# Nanobody design against formate dehydrogenase subunit delta

The target is formate dehydrogenase subunit delta from Sporichthya, possibly a single domain of it: MNTKPPPRPAVKQAMAIAAQYKDKPGDKAAMMVAAQIRMFWDPHMQKLLRDGIAAGEVDDPVILKAVDLI

The starting nanobody, numbered sequentially rather than by an antibody scheme: QVQLVESGGGLVQAGGSLRLSCAASGALDDHVILTWFRQAPGKEREFVAAVRLDGDLTTYLPSVKGRFTISRDNAKNTVYLQMSSLKPEDTAVYYCGGQPFGTGGTFYDPDYWGQGTQVTVSS

Co-folded model of the target and the binder:
Amino acid sequence: MNTKPPPRPAVKQAMAIAAQYKDKPGDKAAMMVAAQIRMFWDPHMQKLLRDGIAAGEVDDPVILKAVDLI
Amino acid sequence: QVQLVESGGGLVQAGGSLRLSCAASGALDDHVILTWFRQAPGKEREFVAAVRLDGDLTTYLPSVKGRFTISRDNAKNTVYLQMSSLKPEDTAVYYCGGQPFGTGGTFYDPDYWGQGTQVTVSS
Repeated sequence: MNTKPPPRPAVKQAMAIAAQYKDKPGDKAAMMVAAQIRMFWDPHMQKLLRDGIAAGEVDDPVILKAVDLI
Repeated sequence: QVQLVESGGGLVQAGGSLRLSCAASGALDDHVILTWFRQAPGKEREFVAAVRLDGDLTTYLPSVKGRFTISRDNAKNTVYLQMSSLKPEDTAVYYCGGQPFGTGGTFYDPDYWGQGTQVTVSS
């Protein structure tokens, strides 16, 4: 097994959003990530993020919590 | 270039209400998010509420959900923030900003925003 494929674009974008809040409490960071995805991402992009999570591409707890707050 | 002008701020007692307006000086694309922020002295700018101009999708900061309502008047290119059950911690300068959506973005880098309107809630 070489390396796993890179995260899909929706996951990479969510990781970039979460990085903006790395110095904030995790619950506040998750709320802001969720708000940005809710407003800036259409339903198809939101599904792509959920697909990436289901595929194991995400281990950041901020993103995992944010998906539940969308 | 579109300019945004906020109005409707003022001094109000706790428990009171205010309605803020965000009026655009030019045509707004339907593919725009219009967002309300606030900033209290010595604090970071905080997202409050937003609406996508291509429909009715809205979102709110959890601490204001149920107390604040965002709406729009298509005929006048104006978005409103109805604020009810105001608390002293709602005291801030309120700004509206506009930015596109679809492929990502962030609340904190709008393409344009206004000069702000002061809201002061006394106890």

All structures and outcomes here are computed predictions, with no experimental check.

## 1. T103->P/G104->S/T106->S/Y108->L

Computationally, the binder carrying these CDR3 substitutions binds better than the start, making it the current lead. The start has no reliable pose for comparing contacts. Now P103 rests against target W41 and M45, and its backbone hydrogen-bonds to Q13 and W41. S104 grazes target Q13, S106 hydrogen-bonds to Q20, and L108 lies against Q20 and Y21. Proline may steady the loop while offering a nonpolar surface, but the credit belongs to the set.

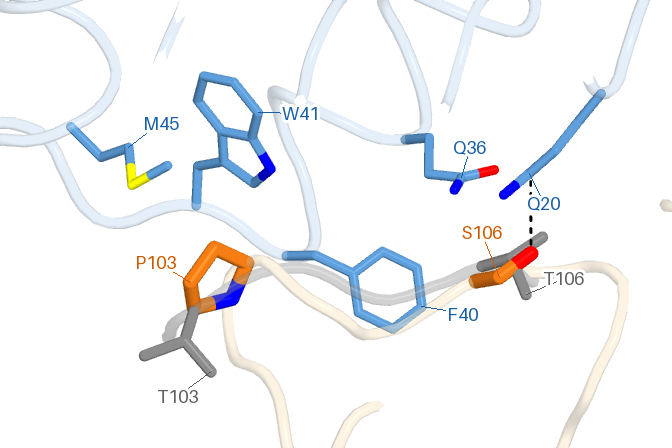
T103->P and T106->S near target Q20, Q36, W41 and M45, with old side chains gray, new ones orange and target residues blue. Here and below, any dashes link polar atoms that lie close in one sampled model; the text goes by what most predictions agree on, which may be fewer bonds.

## 2. I33->L/A50->F/L57->M

Once this variant is adopted, predicted binding is much looser, and the model cannot place the binder reliably. In the lead, CDR1's I33 touches target M39 and F40, while in CDR2, A50 brushes M39 and L57 covers R38 and M39. The replacements are all hydrophobic, so shape or crowding around M39 may be the problem.

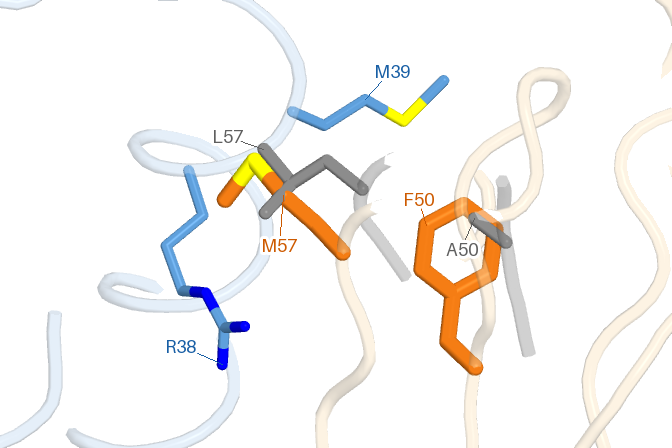
L57->M and A50->F beside target R38 and M39.

## 3. G102->N/S106->P

With these substitutions included, the binder is expected to underperform the current lead, and its pose is uncertain. G102 had a backbone-to-backbone hydrogen bond with target F40, and S106 bonded to Q20. Proline lacks serine's hydroxyl and restricts the backbone, which could account for part of the loss.

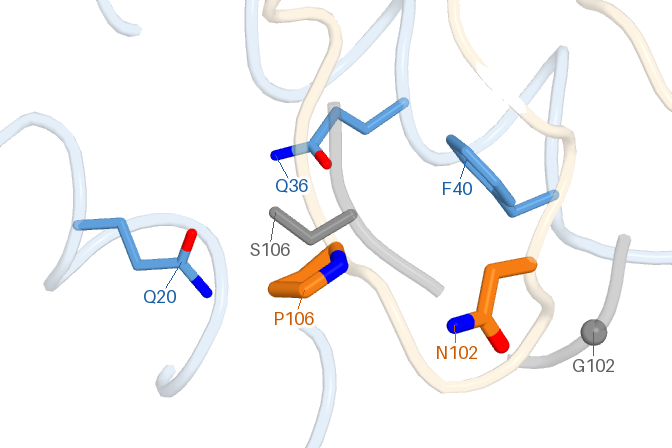
S106->P and G102->N with target Q20, Q36 and F40.

## 4. L57->A/G105->A

This pair compares unfavorably with the lead in predicted binding and yields no dependable pose. Alanine probably cannot cover target R38 and M39 as L57 does. G105 had a backbone hydrogen bond to target Q36, but the effect of adding a methyl there cannot be separated out.

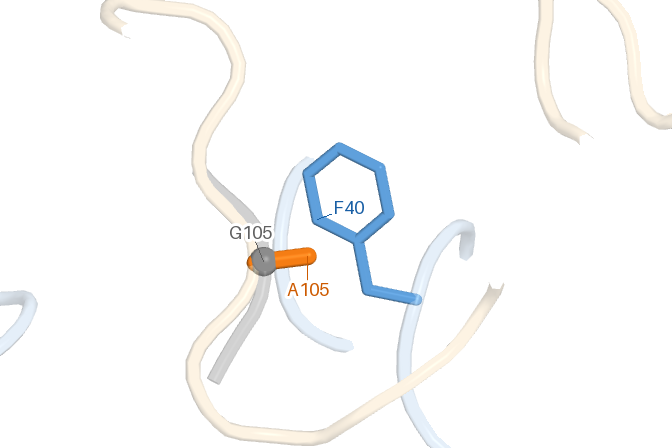
G105->A next to target F40.

## 5. L57->I/G102->Y

With this variant adopted, the binder is predicted to grip more tightly, and it becomes the current lead. I57 keeps the contact with target R38 but not M39. Y102 gives up glycine's backbone bond and only skims target F40. Meanwhile, binder S106 and the F107 backbone gain hydrogen bonds to target Q36, so the benefit may come indirectly, from how CDR3 settles.

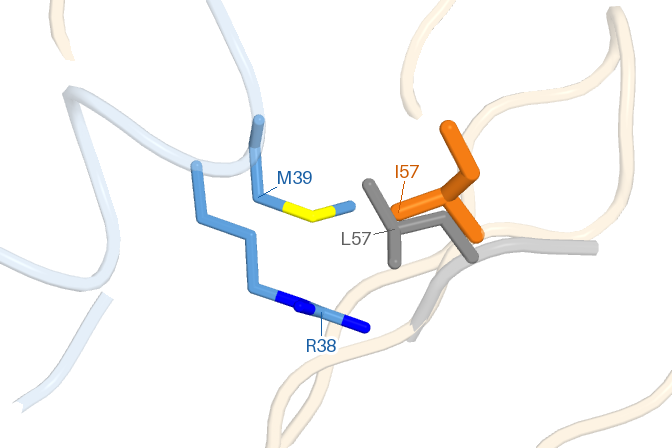
L57->I beside target R38 and M39.

## 6. I33->V/R52->K/Y102->I/F107->M

As long as this set is included, the binder is expected to trail the lead badly. V33 and I102 make much the same contacts as before, K52 adds hydrogen bonds to the backbone of target M39 and W41, and binder A50 gains contact with M39.

However, F107 spanned target M32, A35, Q36, M39 and F40, and M107 loses both M32 and the backbone bond to Q36. Also gone are binder E46's salt bridge to K28, S106's bond to Q36 and L108's contact with Q20. A flexible methionine may anchor the loop less well than a broad ring.

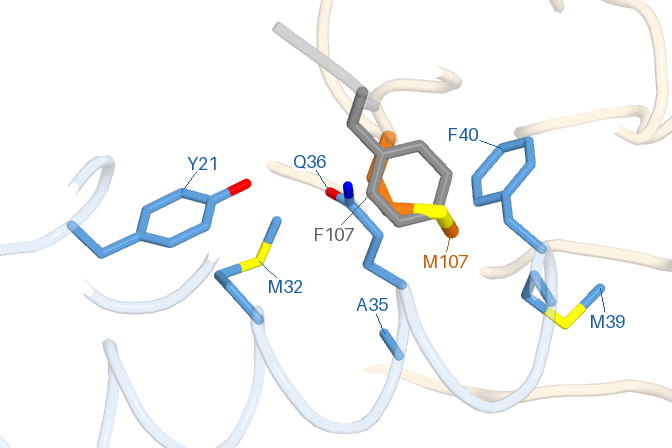
F107->M among target M32, A35, Q36, M39 and F40.

## 7. Y102->G/G105->A

Computationally, this pair binds far worse than the lead. G102 recovers its backbone bond with target F40, while A105 keeps the bond to Q36 and adds packing against F40. These contacts look favorable and do not explain the drop.

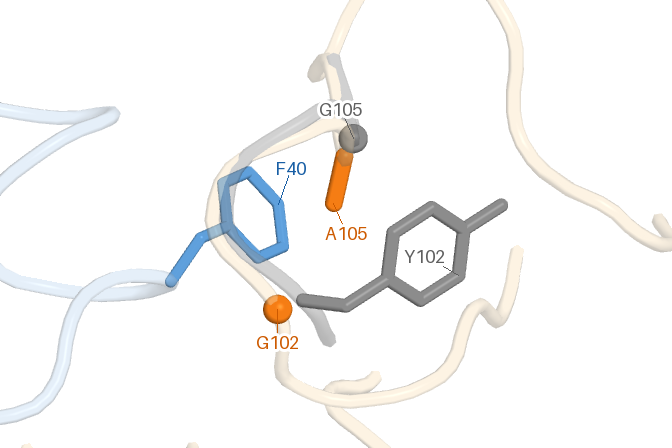
G105->A and Y102->G around target F40.

## 8. I33->D/R52->G/T59->S/L108->Y

Adopting these substitutions loosens predicted binding sharply and leaves no reliable pose. D33 puts a charge where isoleucine met target M39 and F40. G52 and S59 remove side-chain atoms from positions that also touched M39, and Y108 is bulkier than the leucine beside target Q20. Lost nonpolar packing is a plausible cause.

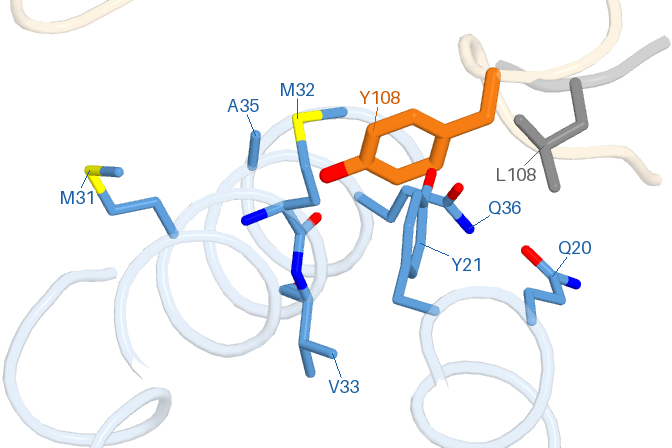
L108->Y overlaid on the earlier design's pose, near target Q20, Y21, M32 and Q36.

## 9. I33->E/P103->E

With both glutamates included, the binder is expected to fall far behind the lead, and its placement is unresolved. I33 sat against target M39 and F40, and P103 against W41 and M45. Burying carboxylates on those nonpolar surfaces would likely cost more in lost hydration than it returns.

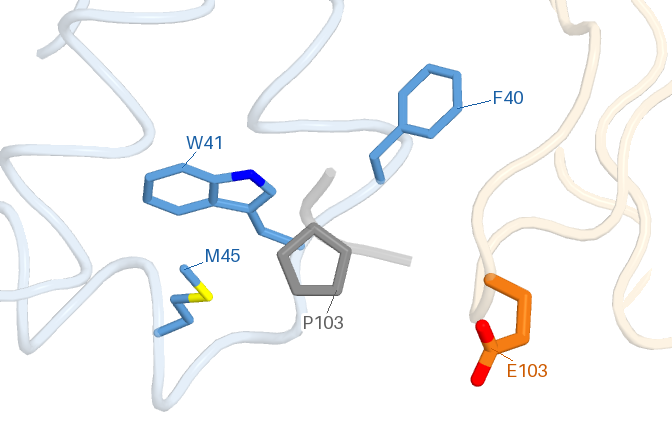
P103->E overlaid on the earlier design's pose, by target F40, W41 and M45.

## 10. I33->G/G105->F/F107->V/L108->R

In the model, this combination binds much less well than the lead and finds no trustworthy pose. G33 and V107 shrink side chains that covered target M39 and F40. F105 adds a large ring where the backbone approaches target Q36, and R108 brings charge to leucine's spot by Q20. Any of these could contribute.

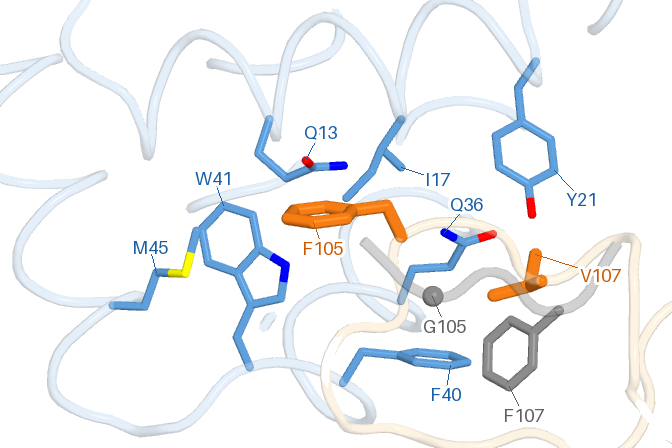
F107->V and G105->F overlaid on the earlier design's pose, with target Y21, Q36, F40 and W41.

## 11. I33->V/P100->E/F101->M

Once these substitutions are made, predicted binding is far looser. V33 still meets target M39 and F40, and E100, like the proline, only brushes F40. M101 merely grazes M39 and F40, whereas F101 packed against F40. Losing that aromatic contact, or proline's rigidity, may be responsible.

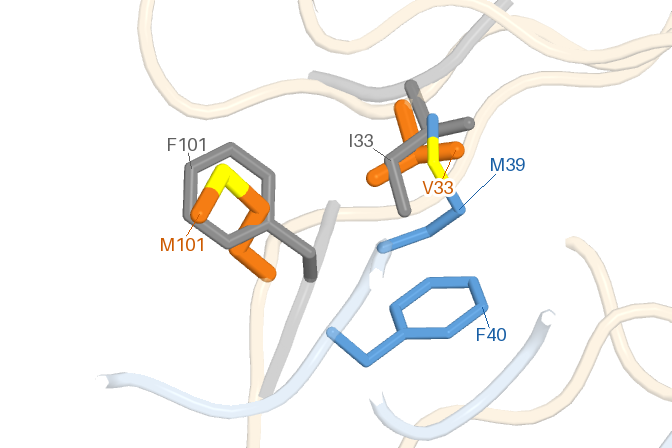
I33->V and F101->M against target M39 and F40.

## 12. I33->V/G55->D/F101->M

Carrying this trio, the binder is expected to underperform the lead. V33 retains its contacts, and CDR2 position 55 has no persistent contact before or after. This time M101 does pack against target F40, but binder I57 loses R38. Methionine may be an imperfect stand-in for the ring, though an indirect effect of D55 is also possible.

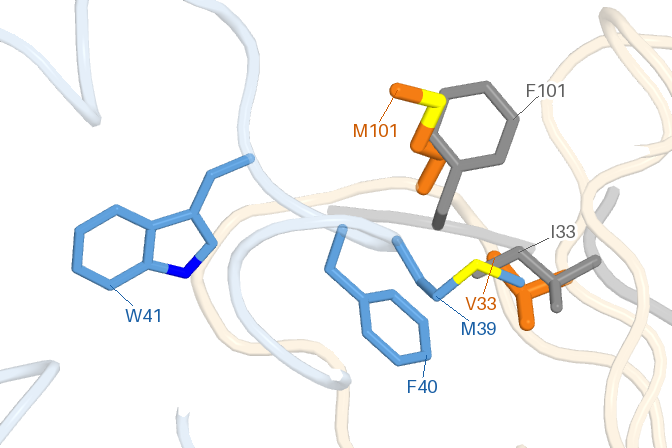
I33->V and F101->M near target M39, F40 and W41.

## 13. P103->D/F107->R

Computationally, this pair binds less well than the lead. D103 abandons target W41 and M45 and just skims F40, while R107 leaves phenylalanine's patch for Q20. Binder Q99 loses target F40, and the bonds from G105 to Q36 and S106 to Q20 disappear. New contacts from binder F47 to M31, R52 to the M39 backbone and S104 to W41 apparently cannot replace the hydrophobic anchors.

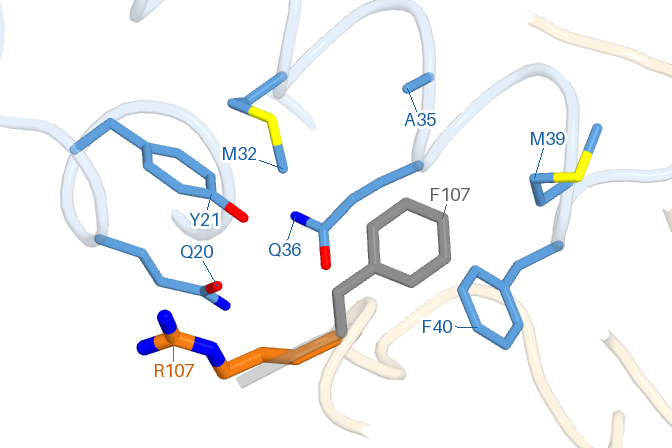
F107->R with target Q20, M32, Q36, M39 and F40.

## 14. Y102->E/F107->L

With this variant adopted, predicted binding weakens. E102 skims target F40 as tyrosine did. L107 keeps A35, M39, F40 and the backbone bond to Q36, but no longer packs against M32 or Q36. Binder R52 gains a bond to the M39 backbone, while P103 loses W41 and M45. Leucine seems too small for the whole patch, although E102 could also disturb the loop.

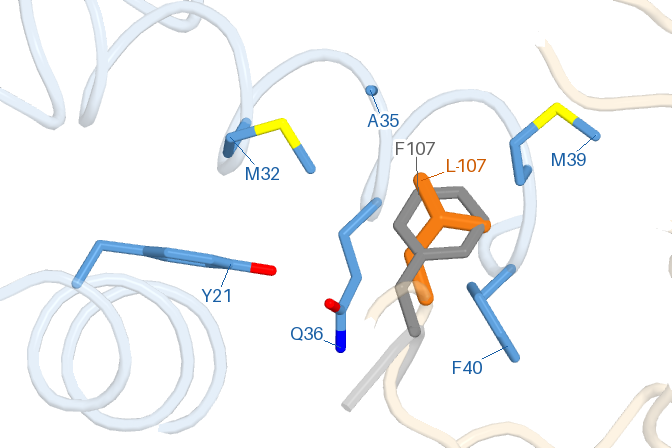
F107->L among target M32, A35, Q36, M39 and F40.

## 15. I33->V/G105->A/P110->L

With these substitutions in place, the binder is expected to outbind the lead, and it takes over that role. V33 preserves contact with target M39 and F40, and binder A50 now packs against M39. A105 keeps the backbone bond to Q36 and lays its methyl against F40. CDR3 position 110 has no lasting contact as either residue.

V33 and A105 each appeared in losing designs, so their value may depend on context. L110 could also be acting through loop shape.

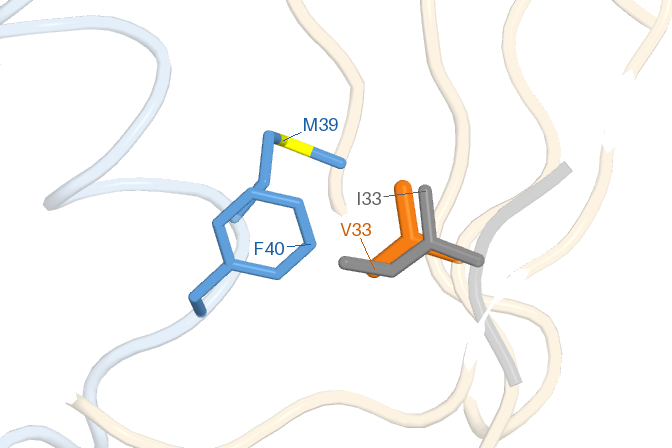
I33->V against target M39 and F40.

## 16. V33->T/I57->V/P100->I/S104->N

In the prediction, this set binds far worse than the new lead, with no settled pose. T33 brings a hydroxyl to the nonpolar contact with target M39 and F40, and V57 shortens a side chain that touches R38 and M39 in this lead. P100 had no stable contact and S104 only grazed target Q13, so those substitutions might act through CDR3 conformation.

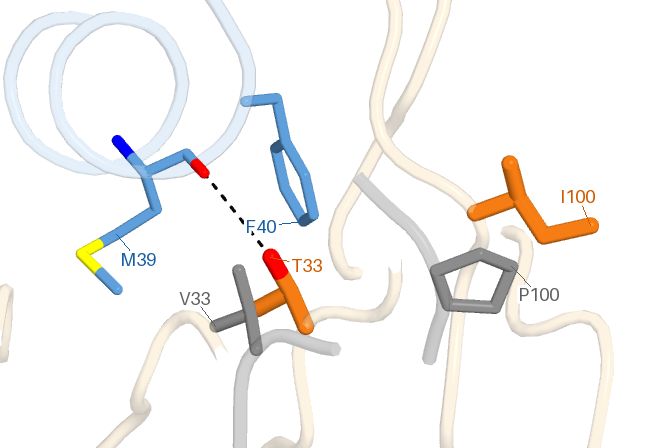
V33->T and P100->I near target M39 and F40.

## 17. F101->M/Y102->G

Once this pair is adopted, the binder is predicted to hold more loosely. M101 still lies against target F40 and G102 regains its backbone bond there, but binder T59 loses A35 and Q99 loses F40. As in design 7, restoring that bond accompanies a poorer result, hinting that tyrosine helps shape the loop.

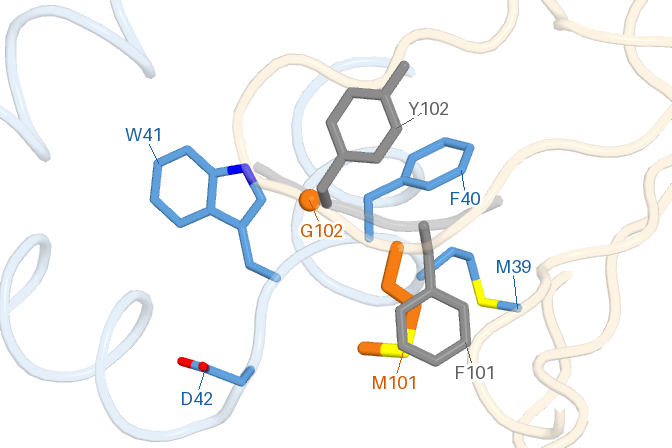
F101->M and Y102->G with target M39, F40, W41 and D42.

## The best design and what the target wants

Design 15 is the best overall, carrying the substitutions from designs 1, 5 and 15. It is predicted to bind far better than the start, with moderate confidence in the interface.

Its sequence: QVQLVESGGGLVQAGGSLRLSCAASGALDDHVVLTWFRQAPGKEREFVAAVRLDGDITTYLPSVKGRFTISRDNAKNTVYLQMSSLKPEDTAVYYCGGQPFYPSASFLDLDYWGQGTQVTVSS

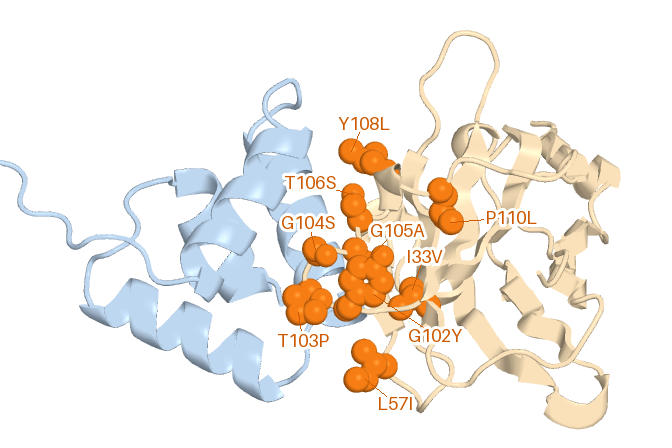
The final complex, with the target pale blue, the binder pale orange and side chains that differ from the start as orange spheres.

The predictions favor close, largely nonpolar coverage of the target's helical face around M39 and F40. Binder F107 makes the broadest contact, with V33, A50, R52, I57 and T59 surrounding M39, and Q99, F101 and A105 meeting F40. Aromatic rings are preferred at binder 101 and 107, a branched hydrophobe at 33 and 57, and a small residue at 105. Y102 is worth keeping despite its slight contact.

At the edges, the model favors binder P103 against target W41 and M45, L108 against Q20 and Y21, and a hydroxyl at 106 for Q20 and Q36. Binder backbone bonds to Q36, R38 and W41 add polar anchoring. In the framework, F47 meets target M32, L61 and P62 meet M31, and E44 forms a salt bridge with K24.

The predictions argue against charge at binder 33, 103 or 107, bulk at 50 or 105, and replacing either ring at 101 or 107. Every design changed several positions, so these preferences are inferences from combinations.